# Mutational analysis of a nanobody against a methyltransferase type 11 domain-containing protein

This site on a methyltransferase type 11 domain-containing protein from Hyphomicrobiales poses a mixed chemical problem. Aromatic side chains lie among acidic and basic ones, so a binder must cover nonpolar surface without burying unpaired charges. All structures and effects described here are computed, and none has been confirmed by experiment.

Target sequence: MSMTSANPDPTTPKASAARPLVAPRDIRAIARDLGYSPDWNWSWENYKNTIVALTNEYGLRDHLEIGGGRDPVFQPPELVRHGIKVTINDISQKELDLAPPEFAKLCCDIASPSTLDAIGSNRFDFAYCSMVMEHVPDVAQMWRNIHGLLAPGGAALSFFPTLFAPPFVANQLMPEALSRAVLHTLFPDRRDDGDNPKFPAHYNYCRGSEAAIVPLLKEIGFREIVVLPFYGYSYFHKLPGLRQIDDAFTRLARSRDWRTFTSFAFVIARR

Starting nanobody: QVQLQESGGGLVQPGGSLRLSCAASGTIKNAYILGWYRQAPGKERELVASIMSGGITNYAESVEGRFTISRDNVKNTLYLQMNSLKPEDTAMYYCRDFKRRSWGQGTQVTVSS

In silico complex, binder last:
Amino acid sequence: MSMTSANPDPTTPKASAARPLVAPRDIRAIARDLGYSPDWNWSWENYKNTIVALTNEYGLRDHLEIGGGRDPVFQPPELVRHGIKVTINDISQKELDLAPPEFAKLCCDIASPSTLDAIGSNRFDFAYCSMVMEHVPDVAQMWRNIHGLLAPGGAALSFFPTLFAPPFVANQLMPEALSRAVLHTLFPDRRDDGDNPKFPAHYNYCRGSEAAIVPLLKEIGFREIVVLPFYGYSYFHKLPGLRQIDDAFTRLARSRDWRTFTSFAFVIARR
Amino acid sequence: QVQLQESGGGLVQPGGSLRLSCAASGTIKNAYILGWYRQAPGKERELVASIMSGGITNYAESVEGRFTISRDNVKNTLYLQMNSLKPEDTAMYYCRDFKRRSWGQGTQVTVSS
């Protein structure tokens, strides 16, 4: 009968045999080797592949999936196959109750100012979310919390739509009443309450360009920051004439890397 | 696990119309992007049309103005209305929830005189 602790013997080296001598790739090299394409469809097809590639390159074993709900990126057998632990976060306990029991679960608002005090720092190696950041009122606070939740050398990946970026640009050039009318015409289910801006401030950080998000993430303390743009999801399919102009402009924006006009983006950052 | 099943294909003359349906075994009303792909014999699958949860659509250039993607949350079904069909539209058509990677069996559309 063995009473041996699970702790490794300190005199026995682990994982030192057969190591490659090649230095770790940076994020842009990983994306290139995955076959990165600025076509919008590539982002959806390769979000998970990007997570796996970053995981393997940087040894990121302890994951936080923010807003994962009942339907996490990985299925239970993949946790063993990739040698990872995944904690699923959601603000809804009901969603977490429907997620597979193999996952650790964390019911909280990652964007709350109290998150680090409640959870603690340096808890995860990798934090990622898809289709979450564009709904967060204080994106800067969320990124500060993500930075604090990651151990040193950890990474984050946010995948979000930027389809509303053209309305933000147009909004800077219009009177508020006109901008409000345009917003309600294009997005009729949206409401605007009282004195708040017609677009929530978090749209400034959910763009394909680097202008706002990279300075913010550097100030928070991230070291390697990459924004991958994705193009081609058109706004104007229902308006003949405008469709052809939009298609031509989208092709031009892609060829010139005009990131104001992306459809989606990845933001990938290392602590 | 959500299963997707395509139907509504068939033989039609050039200039004709068909409506494809994609029934799901689970809810699709919260799916962020749904779409239709097609694969002609000897060719790779290609994206034909997609629809986001907010109703924003995207179409391949080859079908723009002729095809319309839509969904019915009551029937839990994705549709592709195909008008002004051409022989080059002949293919096996597949529906897909973009979060998932599995493919169904598809439905054959054949456009010939």

Numbering is sequential along each chain and follows no antibody scheme. All mutations are in the binder, and each candidate derives from the current lead, initially the starting nanobody.

## 1. Ile33 to Trp, Thr57 to Ser, Phe98 to Lys

Ile33 in CDR1 rests against target Trp44, and Phe98 in CDR3 against target Trp40 and Trp44. Thr57 in CDR2 grazes target Tyr233, Ser234 and His237. The candidate scores far below the current lead. No reliable pose emerges. Crowding at 33 or lost aromatic packing at 98 could be responsible, but the effects are not separated.

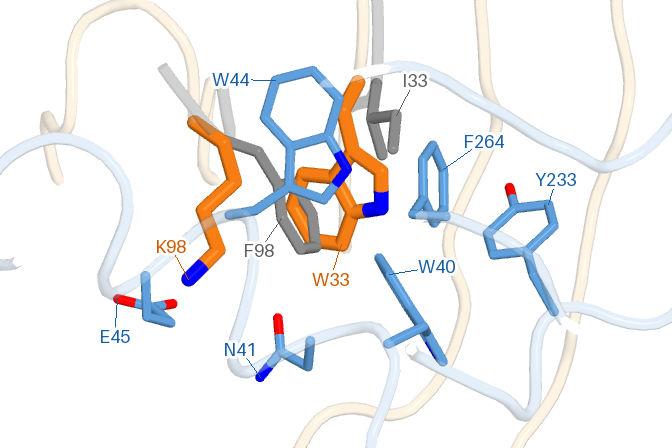
Ile33 to Trp and Phe98 to Lys overlaid on the earlier pose near target Trp40 and Trp44, with old side chains gray, new ones orange and target residues blue. The close-ups each come from a single predicted structure, whose polar contacts are dashed; the text goes by what most predictions agree on, which may be fewer bonds.

## 2. Tyr32 to Phe

Tyr32 in CDR1 lies against target Trp44 and Met131. Removing its hydroxyl leaves predicted binding about unchanged, and the current lead stays. Phe32 keeps both contacts and reaches target Pro161 and Phe264, while binder Tyr59 loses a backbone hydrogen bond to target His237. The hydroxyl appears dispensable.

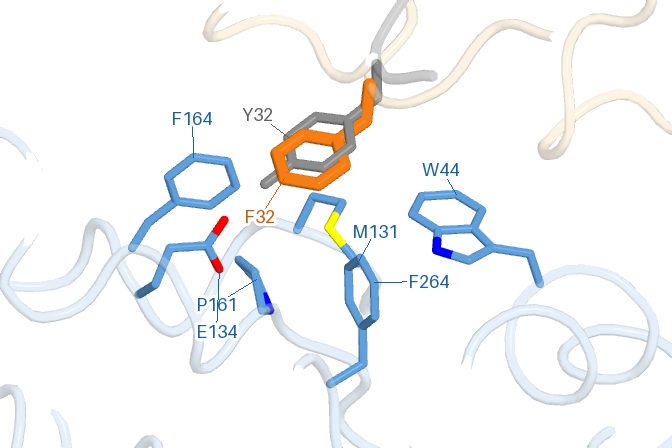
Tyr32 to Phe among target Trp44, Met131, Pro161 and Phe264.

## 3. Tyr32 to Arg, Tyr59 to Ser, Arg100 to Gly

Tyr32 contacts target Trp44 and Met131, the backbone of Tyr59 in CDR2 hydrogen-bonds to target His237 and Arg243, and Arg100 in CDR3 forms a salt bridge with target Asp71. This candidate scores about level with the current lead and is not retained. In a shifted pose, Ser59 has no stable contact and the salt bridge is gone. New hydrogen bonds from Arg32 to the backbone of target Ser130 and Met131 may compensate.

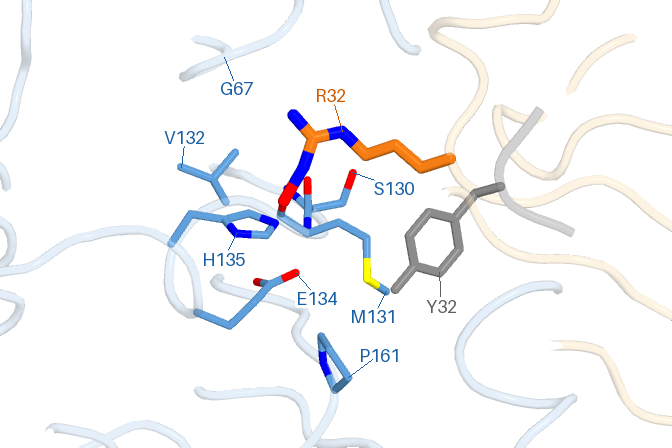
Tyr32 to Arg beside target Ser130 and Met131.

## 4. Gly54 to Ser

Gly54 in CDR2 has no persistent contact with the target. Serine is predicted to boost binding, and this candidate becomes the current lead. Ser54 also lacks a steady partner, so direct contacts do not explain the gain. Binder Asn58 acquires a hydrogen bond to target Trp40 while hydrogen bonds to target His237 disappear, suggesting that the less flexible serine adjusts the loop.

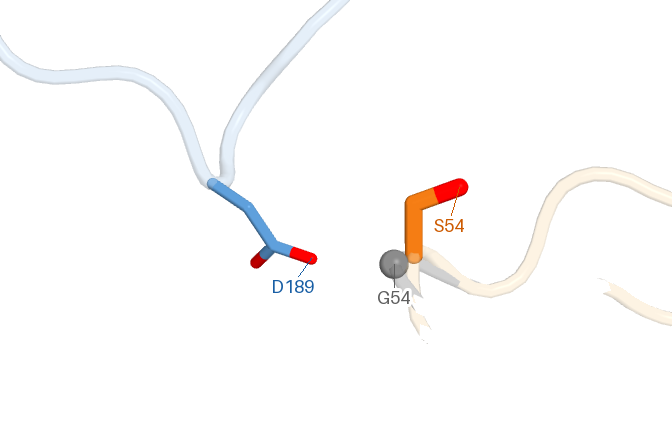
Gly54 to Ser near target Asp189.

## 5. Ser50 to Tyr, Phe98 to Met, Arg100 to Tyr

Ser50 in CDR2 touches target Trp40 and hydrogen-bonds to target Tyr233. Phe98 meets target Trp44, and Arg100 pairs with target Asp71. The combination is strongly disfavored by the calculation. The binder cannot be placed with confidence. Tyrosine may be too large for position 50, although the CDR3 mutations could also contribute.

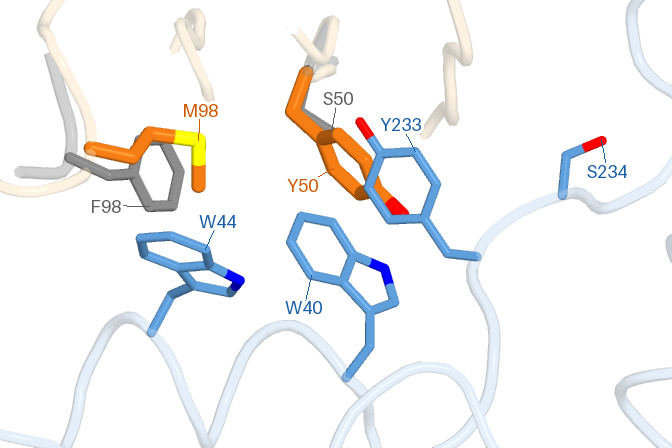
Ser50 to Tyr and Phe98 to Met overlaid on the earlier pose, with target Trp40, Trp44 and Tyr233.

## 6. Tyr32 to Ile

The Tyr32 ring, set against target Trp44 and Met131, gives way to a branched aliphatic side chain. This mutation is predicted to diminish binding. Ile32 touches the same partners, so the contacts leave the decline unexplained, though a flat ring may fit them better.

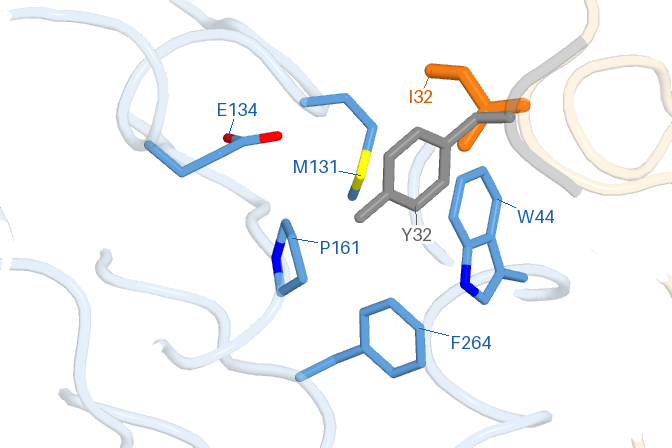
Tyr32 to Ile beside target Trp44 and Met131.

## 7. Ile33 to Thr, Tyr59 to Lys, Lys99 to Ile

In the current lead, Ile33 contacts target Trp40 and Trp44, Tyr59 brushes target Arg243, and Lys99 in CDR3 lies against target Asp71. The candidate scores far below that lead and yields no dependable pose. Plausible causes include reduced nonpolar cover for the tryptophans and removal of a positive charge beside the aspartate.

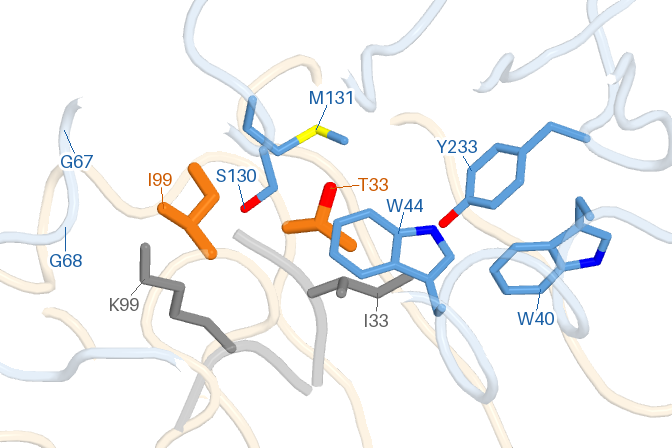
Lys99 to Ile and Ile33 to Thr, with target Trp40, Trp44, Gly68 and Met131.

## 8. Ile51 to Leu, Gly55 to Glu, Lys99 to Arg

Ile51 and Gly55 in CDR2 make marginal contact with target Tyr233 and His237, respectively, while Lys99 meets target Asp71. Together, the mutations are predicted to diminish binding sharply. The pose is too uncertain for contacts to supply a reason. One possibility is that the loop needs a backbone conformation at 55 that suits glycine.

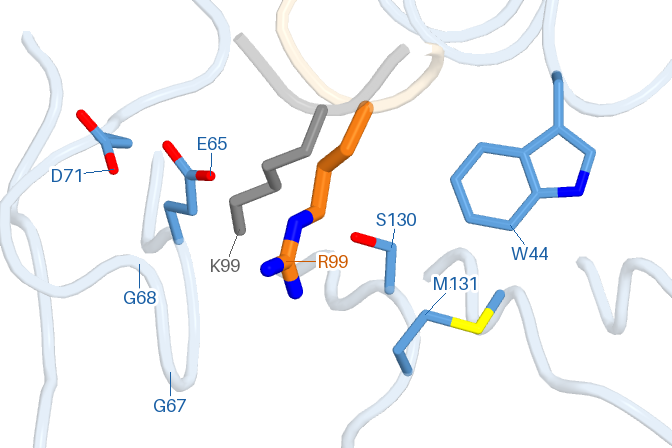
Lys99 to Arg near target Glu65 and Asp71.

## 9. Asn58 to Gly

Asn58 in CDR2 sits against target Trp40 and Tyr233, hydrogen-bonding to that tryptophan and to the backbone of target Gly232. The calculation strongly disfavors this single mutation, and no credible pose remains. Glycine removes the side chain and loosens the backbone, either of which could undo the fit of CDR2.

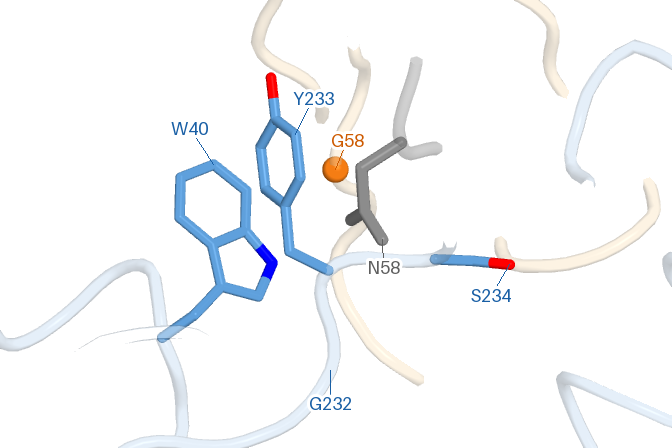
Asn58 to Gly, with target Trp40, Gly232 and Tyr233.

## 10. Tyr59 to Val

Tyr59 only skims target Arg243. Valine scores about the same and is not carried forward. Its backbone hydrogen-bonds to that arginine, while binder Asn58 loses contact with target Trp40. The aromatic ring at 59 seems to contribute little.

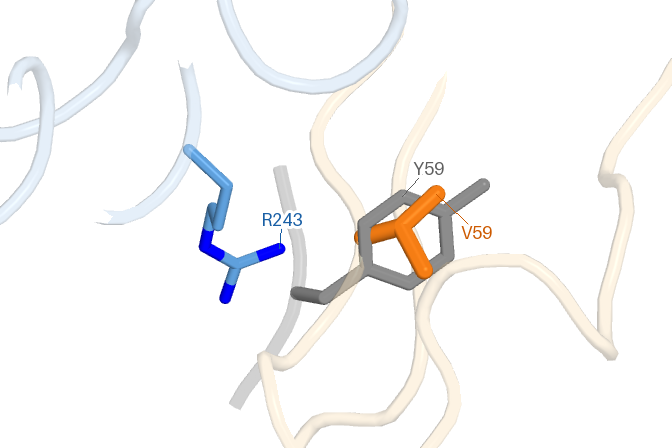
Tyr59 to Val beside target Arg243.

## 11. Tyr32 to Asn

A small amide replaces the Tyr32 ring next to target Trp44 and Met131. The result scores below the current lead. Asn32 retains both partners but may cover them less well. Binder Asp97 also comes close to target Asp71, a possible source of repulsion.

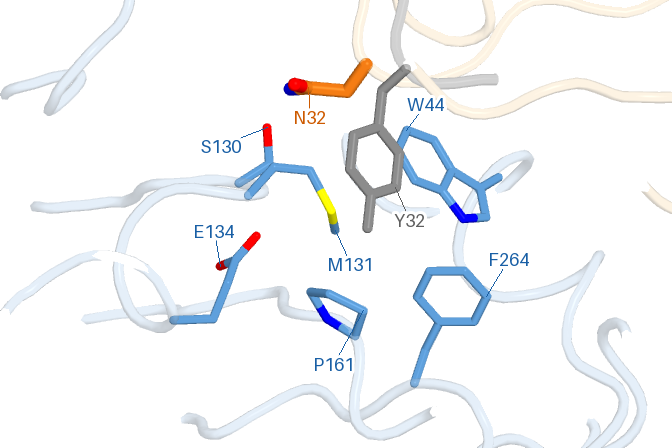
Tyr32 to Asn, with target Trp44, Ser130 and Met131.

## 12. Tyr32 to Glu, Ile56 to Arg, Arg101 to Glu

Tyr32 contacts target Trp44 and Met131. Ile56 in CDR2 rests on target Tyr233 and His237, with a backbone hydrogen bond to the former, and Arg101 in CDR3 lies against the like-charged target Lys48. These mutations are predicted to boost binding greatly, and all three join Ser54 in the current lead.

Glu32 preserves the packing and adds a hydrogen bond to target Ser130. Arg56 keeps the contacts of isoleucine and adds a hydrogen bond to the backbone of target Ser234, which binder Asn58 now also engages in place of its earlier hydrogen bonds. Glu101 forms a salt bridge with target Lys48, despite lying near target Glu78. Turning repulsion into attraction probably helps, as may long side chains that combine packing with a polar tip, but no single mutation can be credited.

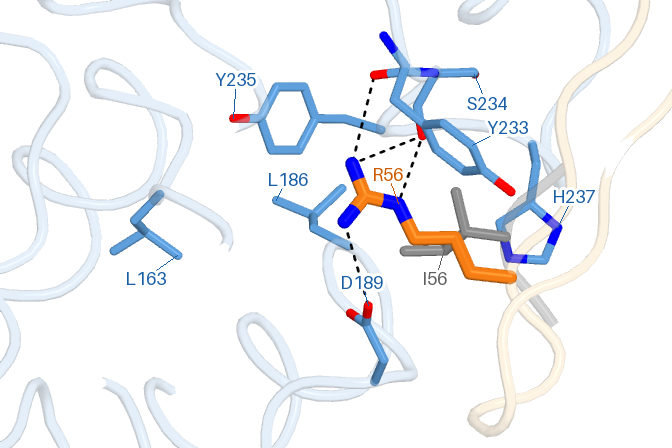
Ile56 to Arg beside target Tyr233, Ser234 and His237.

## 13. Ile33 to Thr, Arg56 to Asp, Glu101 to Tyr

Ile33 now touches target Trp40, Trp44 and Tyr233. Arg56 engages target Tyr233, Ser234 and His237, and Glu101 pairs with target Lys48. This candidate is heavily disfavored by the calculation. Thr33 scarcely reaches target Trp44, Asp56 keeps only the backbone hydrogen bond to target Tyr233, and Tyr101 contacts the lysine without a salt bridge. Losses across all three loops probably add up.

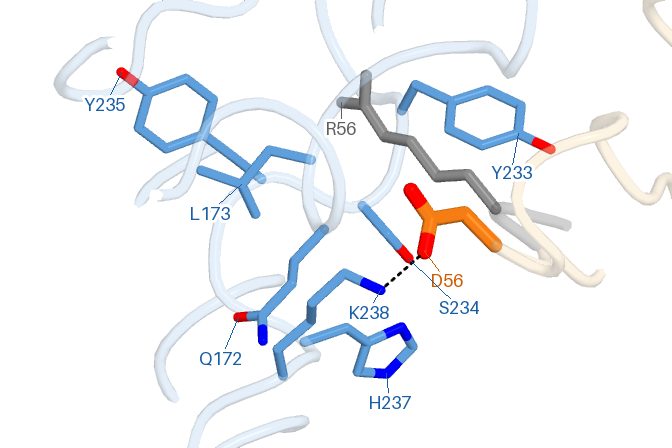
Arg56 to Asp near target Tyr233, Ser234 and His237.

## 14. Ser50 to Met

Ser50 lies against target Trp40 and hydrogen-bonds to target Tyr233. With methionine there, the binder scores far below the current lead. Met50 reaches target Trp40, Trp44 and Phe264, but the hydrogen bond is lost and the pose moves. Binder Glu32, Ile33 and Tyr37 lose their respective interactions with target Trp44, Trp40 and Glu45. The added bulk apparently gains local packing by displacing its neighbors.

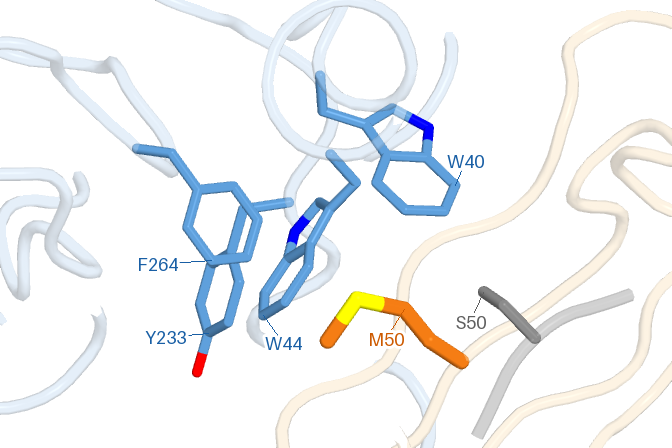
Ser50 to Met among target Trp40, Trp44, Tyr233 and Phe264.

## 15. Glu32 to Tyr, Ser54 to Thr, Thr57 to Val

Glu32 contacts target Trp44, Met131 and Ser130, Ser54 has no stable partner, and Thr57 lightly touches target Tyr233, Ser234, His237 and Arg243. The set is predicted to diminish binding. Val57 settles against target His237 and Thr54 grazes target Asp189, but Tyr32 lacks the hydrogen bond to target Ser130. That loss may matter, although it is not isolated here.

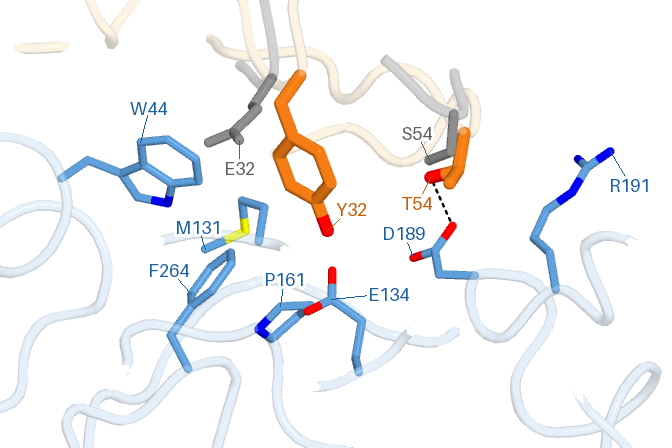
Glu32 to Tyr and Ser54 to Thr, with target Trp44, Met131 and Asp189.

## 16. Ser50 to Gly, Asn58 to Pro, Glu101 to Ser

Ser50 hydrogen-bonds to target Tyr233 and Asn58 to the backbone of target Ser234, while Glu101 pairs with target Lys48. The calculation disfavors the candidate by a wide margin. Both CDR2 hydrogen bonds vanish, and Ser101 replaces the salt bridge with hydrogen bonds to target Lys48 and Glu78. The binder shifts and loses contacts at Glu32, Ile33 and Tyr37, suggesting that the replaced residues together help set its orientation.

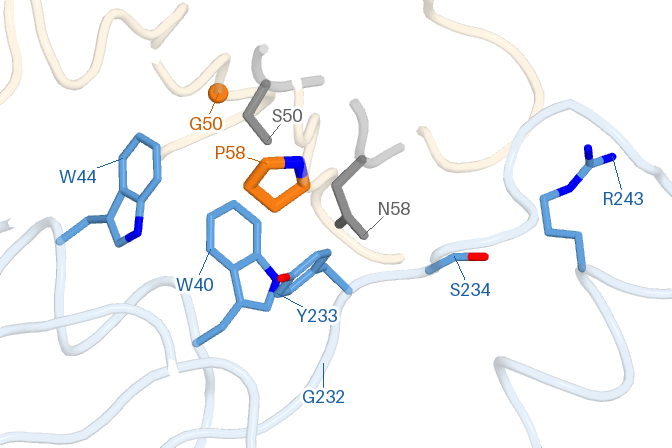
Asn58 to Pro and Ser50 to Gly, with target Trp40, Tyr233 and Ser234.

## Final design and target preferences

Candidate 12 is the best overall, carrying Tyr32 to Glu, Gly54 to Ser, Ile56 to Arg and Arg101 to Glu. It scores far above the starting nanobody, and its interface is predicted with moderate confidence.

Final sequence: QVQLQESGGGLVQPGGSLRLSCAASGTIKNAEILGWYRQAPGKERELVASIMSSGRTNYAESVEGRFTISRDNVKNTLYLQMNSLKPEDTAMYYCRDFKRESWGQGTQVTVSS

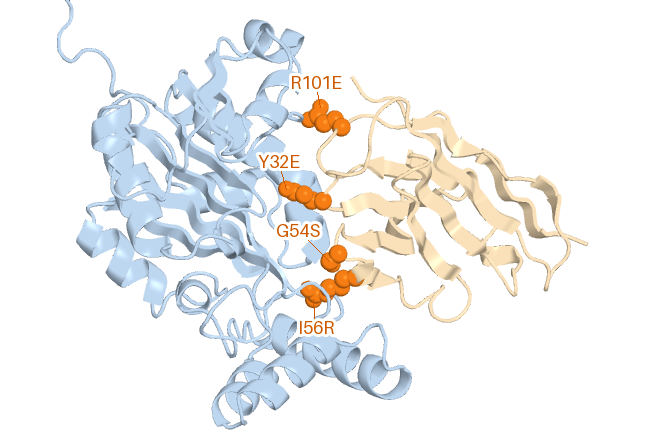
The final complex, with the target pale blue, the binder pale orange and side chains that differ from the start as orange spheres.

The predictions favor nonpolar cover for the target's aromatic group of Trp40, Trp44, Tyr233 and Phe264, supplied by binder Ile33, Leu47, Met52 and Phe98. Alongside these, single mutations support a small hydrogen-bonding serine at 50, asparagine at 58 and serine over glycine at 54. Position 32 prefers an aromatic ring to isoleucine or asparagine, while glutamate there is favored in combination with Arg56 and Glu101.

Around this core, the favored design matches charges, pairing binder Glu64, Arg100 and Glu101 with target Arg243, Asp71 and Lys48, respectively. Position 59 tolerates valine. The predictions argue against bulk at 50 and glycine at 58 and, less certainly because those mutations come only in groups, against replacing Ile33, Phe98 or Lys99.